Nanobody variants against a putative DNA binding protein from Enterobacterales

The starting design was a 124-residue nanobody that sat against helices and loops of its target, a putative DNA binding protein from Enterobacterales, using all three CDRs and part of its framework. Every structure here was computed, and every outcome is a prediction from the modelled interface, not a measurement.

Target: MNPERLKSARKTAKLSQEKLGVMAGIDEATARSRVSQYEKGFHTPSFELVKKFAMILNVPECYFYIVDDVFAAAVLQMYYTHQVPFLQHPDYEKLKQAEKLVDQLQKLIVELTNNSLR

Starting nanobody: QVQLVESGGGLVQAGGSLKVSCAASGRTFGIGLMAWFRQAPGKEREFVSGIFYDGDAVYADSVKGRFTISRDNTKNTVSLQMDSLKPEDTAVYYCAAFRAPNPGFSPDDPTVYWGQGTQVTVSS

Predicted starting complex, target first:
């Protein structure tokens, strides 16, 4: 794991080393020191722990393994903007539209149900 | 695009139990971590408990063995069962949803969603 990626993502999320560690399930007594050691490169977190860090910090797991800074930044931008062509498949857009319609129908059903419960 | 509504707060005597719940609505698939934070007057908001999409639960040391988090993915609800409550557990409890990016969401969308909070008061 690239320690600088962990540190950068944590600072962007505005989390302390202790808070990040506790949220990822590290024992509170050692959370600060263990995350500090990961950010200094003295120890490597398990892949299971990396998955939790990625989720908390909202970065893809692969981000932690990219050596080149320019490429890491590009991967983050693609991740946040969904500019990967297969992720923009027409079925994803249809799903997005369907979710909007379901939300609208649910609101209408609530309104009609509330009126009939008088 | 994700709304969180907490419920179940209230007043309870020390040693008692309370269950708080958080219902998520809107674009809820792809939520990777649901968590509870709390904030007592004059203190920073602190992590209490979280549950990952795979069911792994995590707890702050101050609540281990007393609190139990659970998640109902079919109702998009997370619950925190709080037992053996102490006066120091008195706080506003906030639900948080940490969203993994998924296809079709905007980069302008928040990556963490917060509820309005529910008051838990433990009297001695």
């Amino acid at each position: 794991m690239n320690p600088e990626r962990l540190k950068s993502a944590r600072k962007t999320a505005k989390l302390s080393q202790e808070k990040l560690g506790v949220m990822a399930g590290i024992d509170e007594a050692t959370a600060r020191s263990r995350v500090s050691q990961y950010e200094k490169g003295f120890h490597t977190p398990s892949f299971e722990l990396v998955k939790k860090f990625a989720m908390i910090l909202n970065v893809p797991e692969c981000y932690f393994y990219i050596v080149d800074d320019v490429f890491a930044a590009a991967v983050l931008q693609m991740y946040y903007t969904h500019q990967v062509p297969f992720l923009q498949h027409p079925d994803y857009e249809k799903l997005k539209q369907a979710e909007k319609l379901v939300d609208q129908l649910q609101k209408l059903i609530v309104e009609l149900t509330n009126n009939s419960l008088r | 695009q994700v709304q969180l509504v907490e419920s179940g707060g209230g007043l309870v005597q020390a040693g008692g139990s309370l269950k708080v719940s958080c219902a998520a609505s809107g674009r809820t698939f792809g939520i990777g971590l649901m968590a509870w934070f709390r904030q007592a007057p004059g203190k920073e908001r602190e992590f209490v408990s979280g549950i990952f999409y795979d069911g792994d639960a995590v707890y702050a040391d101050s609540v281990k063995g007393r609190f139990t988090i659970s998640r109902d993915n079919t109702k998009n609800t997370v619950s925190l069962q709080m037992d053996s409550l102490k006066p120091e557990d008195t706080a506003v409890y906030y639900c948080a949803a940490f969203r993994a990016p998924n296809p079709g969401f905007s980069p302008d969308d928040p990556t963490v969603y917060w509820g309005q909070g529910t008051q838990v008061t433990v009297s001695s």

Numbering runs sequentially along each chain. Framework F37 and F47 and CDR3 F98 gathered around target M23. In CDR2, F52 lay against target K52 and M55, while D56 formed a salt bridge with that lysine. CDR3 also reached target N58, Y79 and H82.

The first mutant carried V58->T, F98->Y, P101->S and S106->L, and predicted binding was greatly improved. In CDR2, T58 kept valine's contact with target G25 and added packing and a backbone hydrogen bond at target M23. Threonine offers a hydroxyl on a valine-like shape, which plausibly suited that backbone. In CDR3, Y98 traded target M23 for M55, while S101 and L106 only grazed the target. This design became the incumbent, the best so far and the base for further swaps.

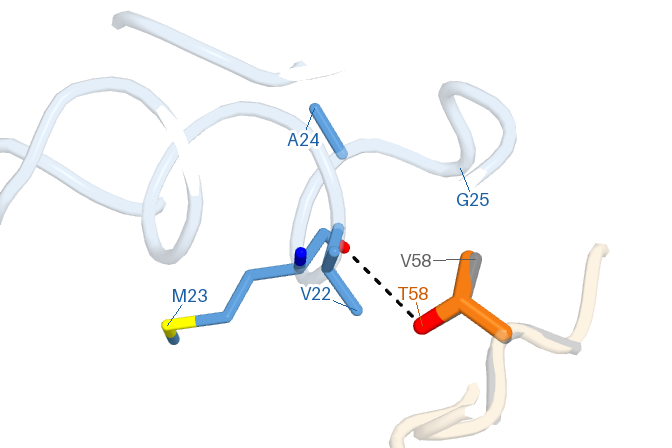
V58->T beside target V22 to G25, with the old side chain gray, the new one orange and target residues blue. Only one of the repeated predictions is pictured each time, with dashes for its possible hydrogen bonds; the discussion ignores those that don't recur across predictions.

With A100->D, G104->R, F105->V and P107->R in CDR3, the modelled interaction got stronger. P107 had rested on target H82; R107 added a backbone hydrogen bond there and also bonded to target Y79. Arginine's reach and hydrogen-bond donors may have helped, as the other new residues made only glancing contact. All four swaps were carried forward.

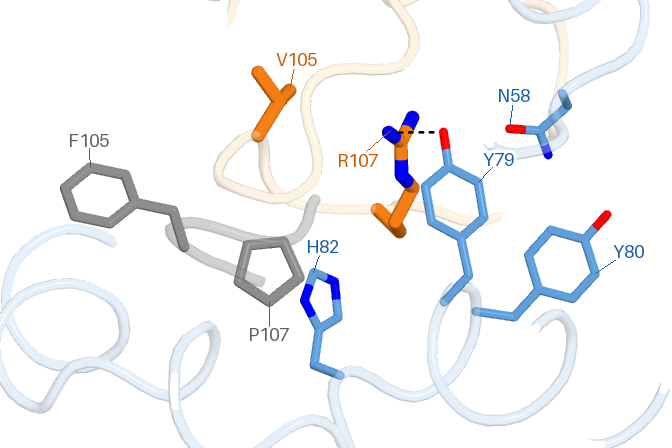
P107->R and F105->V near target N58, Y79, Y80 and H82.

Reverting S101->P, L106->S and R107->P reduced predicted binding. In the incumbent, S101 hydrogen-bonded to the backbone of target A54, M55 and V59, whereas proline, which has no donor, merely packed there. Position 106 loosened its contact with target Y92, and position 107 lost its bonds to target Y79 and H82.

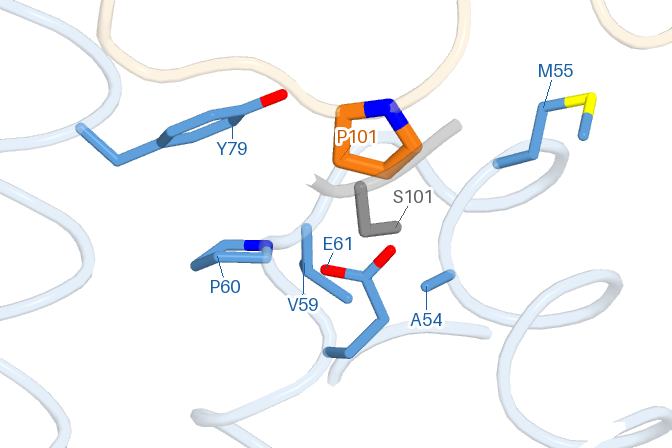
S101->P among target A54, M55, V59 and Y79.

The mutant with T58->V, Y98->F, S101->P and L106->S came out far behind in the prediction. It had no reliable pose, so its contacts could not be read. The previous mutant shared the swaps at 101 and 106 and fell less, hinting that the hydroxyl of T58, Y98 or both mattered.

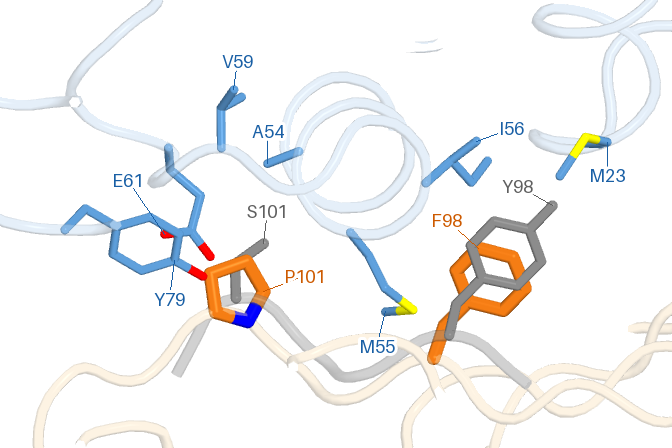
S101->P and Y98->F with target M23, M55, I56 and Y79.

When L33->F in CDR1 was combined with S101->I and P103->F in CDR3, the modelled interface improved. F33 packed against target M55 and I56, which leucine had only brushed. I101 gave up serine's hydrogen bonds to nestle among target N58, V59, P60, Y79 and Y80. Fuller nonpolar packing at these sites is a likely explanation, since F103 lost proline's contact with target L87 and found no steady partner. This mutant became the incumbent.

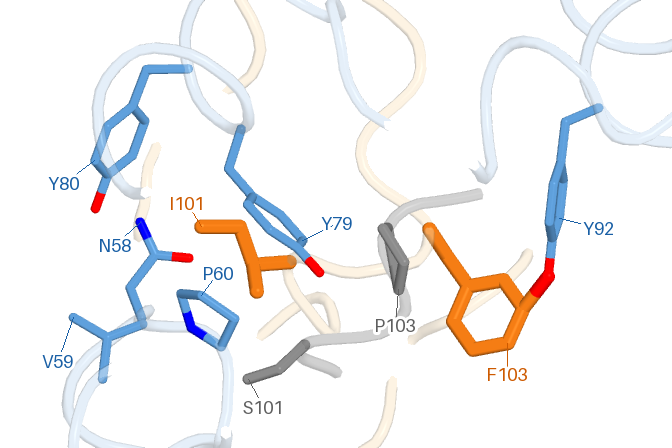
S101->I and P103->F near target V59, P60, Y79, Y80 and Y92.

After F33->S, T58->V, Y98->F and R107->P, the modelled interaction was much weaker, and no dependable pose emerged. Serine removed the ring that had covered target M55 and I56, and valine lacked the hydroxyl that had bonded to the backbone of target M23. Either loss could have contributed.

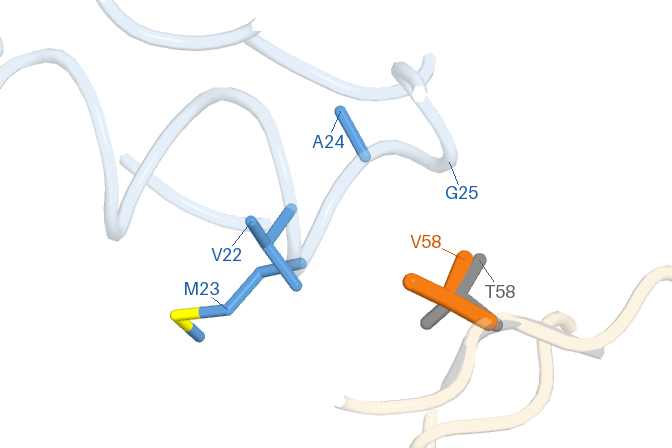
T58->V alongside target V22, M23, A24 and G25.

The swaps F29->L, D56->M, R99->G and R107->W lowered predicted binding. M56 still touched target K52 but, being neutral, could not keep the salt bridge. W107 lost the backbone bond to target H82, G99 gained one to target M55, and position 29 remained without a steady contact. The pose also shifted, drawing binder I101 off target V59 and P60, so the salt bridge may be only part of the explanation.

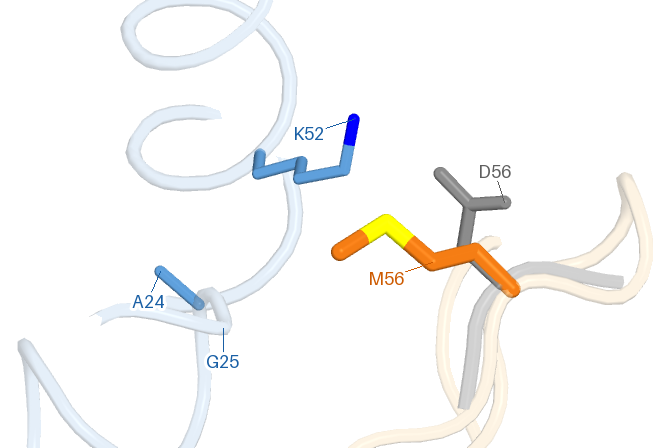
D56->M next to target A24, G25 and K52.

A mutant bearing Y59->W, I101->Y and N102->D fell behind the incumbent in the prediction. N102 had hydrogen-bonded to target E61 and Y79; aspartate instead put a negative charge near that glutamate, probably causing repulsion. Y101 retained most of isoleucine's neighbours but lost target Y80. In CDR2, position 59 only skimmed target V22 before and after.

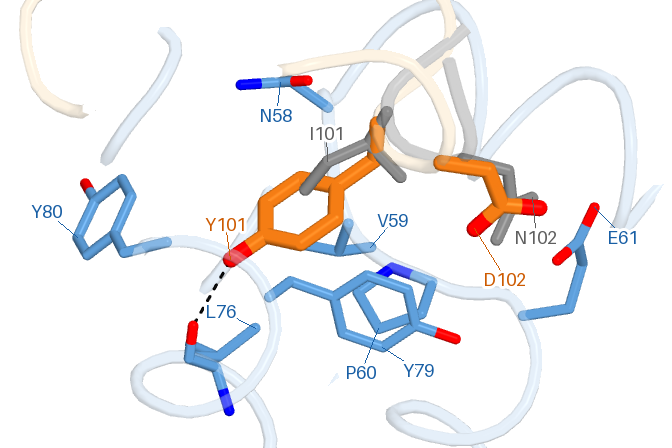
I101->Y and N102->D with target P60, E61, Y79 and Y80.

With F52->E, I101->S, R104->W and T111->Q, the modelled interface deteriorated sharply. The binder's placement was uncertain, leaving only the old contacts as clues. A charge replaced the ring lying on target K52 and M55, and I101's nonpolar bulk was removed. R104, which had bonded to the backbone of target Y80, and T111, which had touched target N58, changed as well.

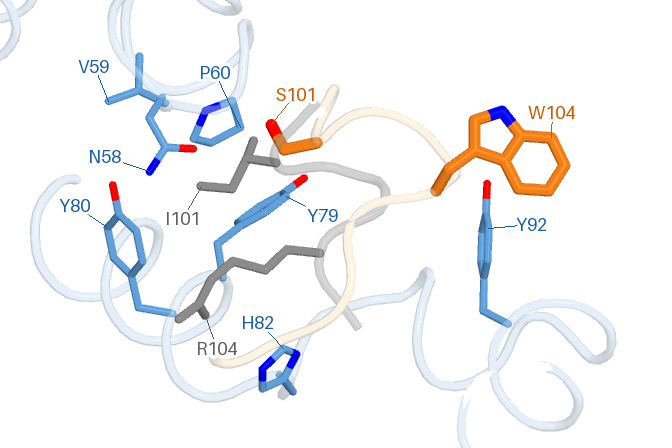
I101->S and R104->W near target V59, Y79, Y80 and H82.

Combining F29->Y, F52->R, T58->M and R104->V greatly reduced predicted binding and left no trustworthy pose. Arginine at binder position 52 would bring a positive charge toward target K52. Neither methionine nor valine could reproduce the side-chain hydrogen bonds of T58 and R104 to the target backbone.

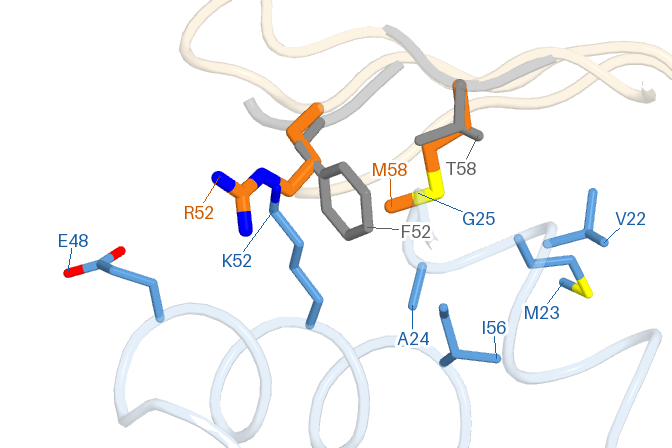
F52->R and T58->M beside target M23, G25, K52 and I56.

R27->H, G32->M, F52->W and I101->Y made the modelled interaction far weaker. In CDR1, R27 had formed a salt bridge with target E99, which the shorter, mostly neutral histidine would struggle to keep. The other swaps enlarged residues near target M55 or Y79. Crowding was possible, but there was no settled pose to confirm it.

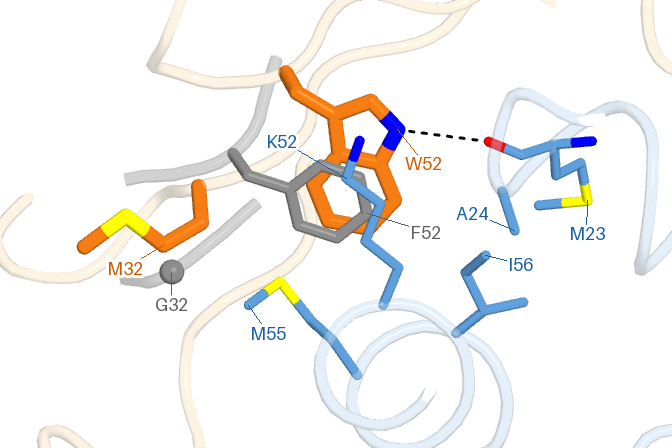
F52->W and G32->M around target K52, M55 and I56.

The mutant with G32->W, D56->Y, L106->F and R107->E trailed far behind in the prediction and could not be placed with confidence. It removed the charge paired with target K52 and put a large ring where glycine had skirted target M55. L106 and R107 had bonded to target H82 through their backbones, so those contacts say little about side-chain preference.

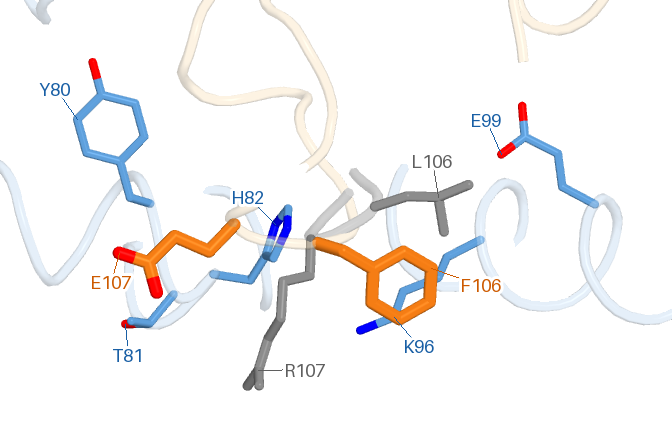
L106->F and R107->E near target H82, K96 and E99.

For F52->W, I101->F, R104->L and T111->N, predicted binding was much reduced. W52 kept its packing and gained a hydrogen bond to the backbone of target M23, while binder T58 switched its bond to target V22. N111 still touched target N58. The likelier costs lay elsewhere in CDR3: F101 held only target Y79 among isoleucine's partners, and L104 lost arginine's bonds to target Y80 and H82.

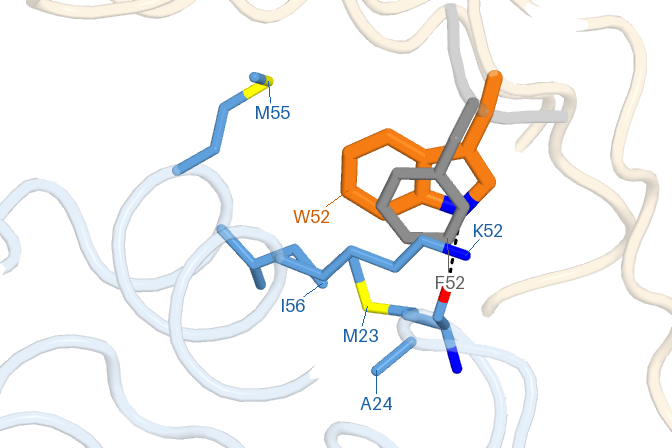
F52->W with target M23, K52, M55 and I56.

The modelled interface for T58->V, I101->P, F103->P and R107->P deteriorated greatly. V58 preserved the packing on target M23 and G25 but not the hydrogen bond. P101 sat toward target A54 and M55, away from target P60, Y79 and Y80, and binder N102 and R104 lost their bonds to those tyrosines. New contacts from P103 to target Y79, H82 and L87 apparently did not compensate, nor did P107 resting on that histidine.

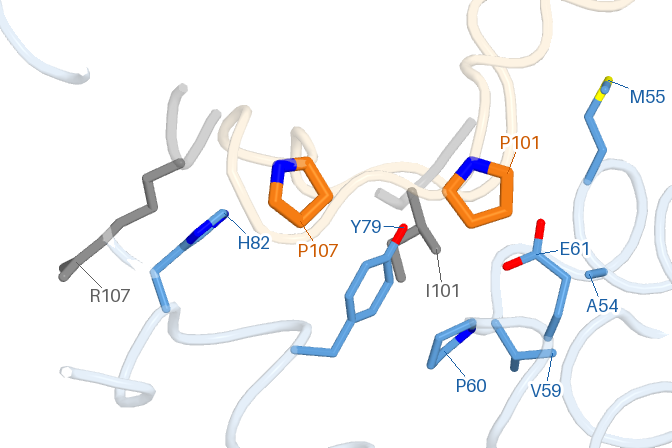
I101->P and R107->P among target A54, M55, V59, Y79 and H82.

F33->M, F52->L, D100->S and T111->V weakened the modelled interaction by a wide margin, with no reliable pose. The first three positions had all pressed on target M55, and T111 on target N58. Methionine and leucine are still nonpolar, so flat rings may matter at 33 and 52, though neither swap was tested alone.

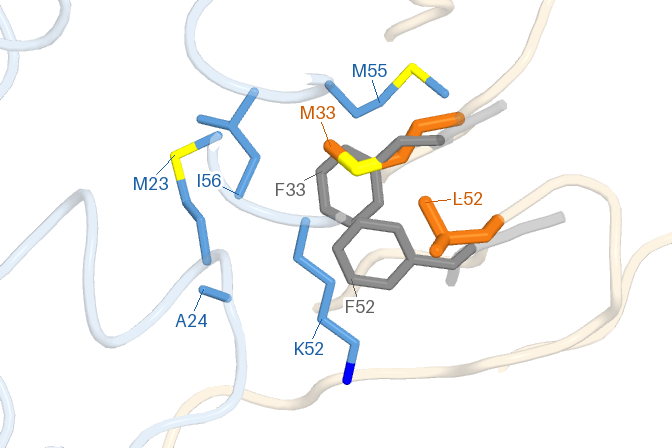
F52->L and F33->M beside target K52, M55 and I56.

With G32->A, F33->R, D56->M and R99->G, predicted binding dropped steeply and the pose was unresolved. Arginine would bury a charge where F33 had met target M55 and I56. The swaps at 56 and 99 had appeared earlier with a milder loss, which casts suspicion on the CDR1 changes without isolating either.

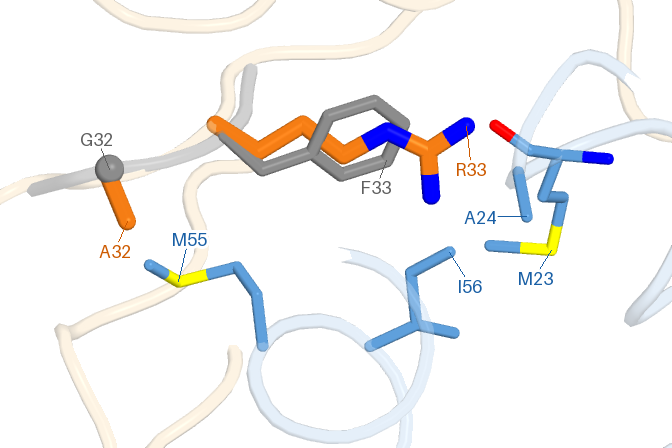
F33->R and G32->A near target M23, A24, M55 and I56.

The mutant carrying R27->V, G32->V, T58->V and L106->P came out far behind in the prediction, again without a credible pose. The swaps removed the charge facing target E99 and the hydroxyl facing target M23, and added bulk near target M55. Proline may also have disturbed the CDR3 backbone beside target H82.

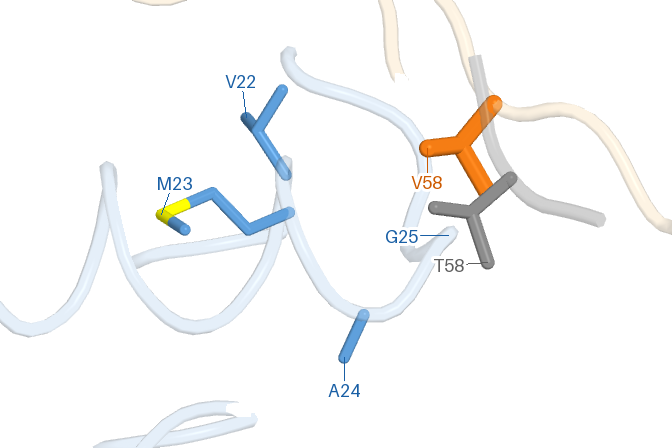
T58->V against target V22 to G25.

The best design overall was the fifth mutant, predicted to bind far better than the start. It carried L33->F, V58->T, F98->Y, A100->D, P101->I, P103->F, G104->R, F105->V, S106->L and P107->R.

Final nanobody: QVQLVESGGGLVQAGGSLKVSCAASGRTFGIGFMAWFRQAPGKEREFVSGIFYDGDATYADSVKGRFTISRDNTKNTVSLQMDSLKPEDTAVYYCAAYRDINFRVLRDDPTVYWGQGTQVTVSS

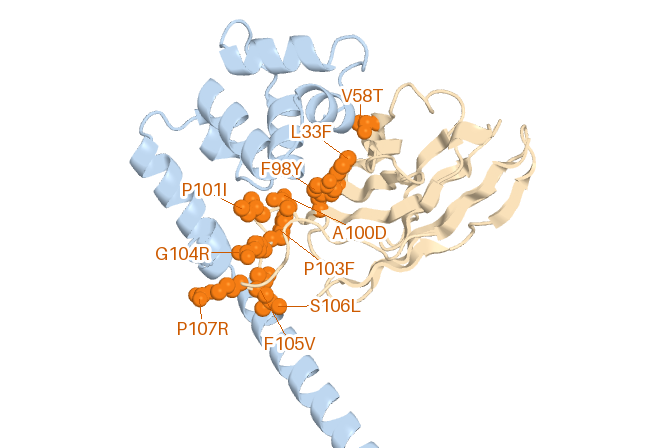
The whole final complex, with the target pale blue, the binder pale orange and side chains that differ from the start as orange spheres.

Because swaps always came in groups, the preferences at single positions are inferences. The predictions favored aromatic cover over target M23, M55 and I56, supplied by binder F33, F37, F47, F52 and Y98. Around that patch they favored matched polar partners: a small hydroxyl at 58 for the backbone of target M23, an acid at 56 for target K52 and arginine at 27 for target E99. In CDR3 they favored a branched aliphatic residue at 101 between target V59, P60, Y79 and Y80, a neutral amide at 102, arginine at 104, and a backbone from 104 to 107 able to hydrogen-bond with target H82.

The predictions disfavored designs with charged or smaller residues at 33 and 52, tryptophan at 52, anything larger than glycine at 32, or no hydroxyl at 58. They also went against aromatic rings at 101, an acid at 102 beside target E61, and proline at 101, 106 or 107.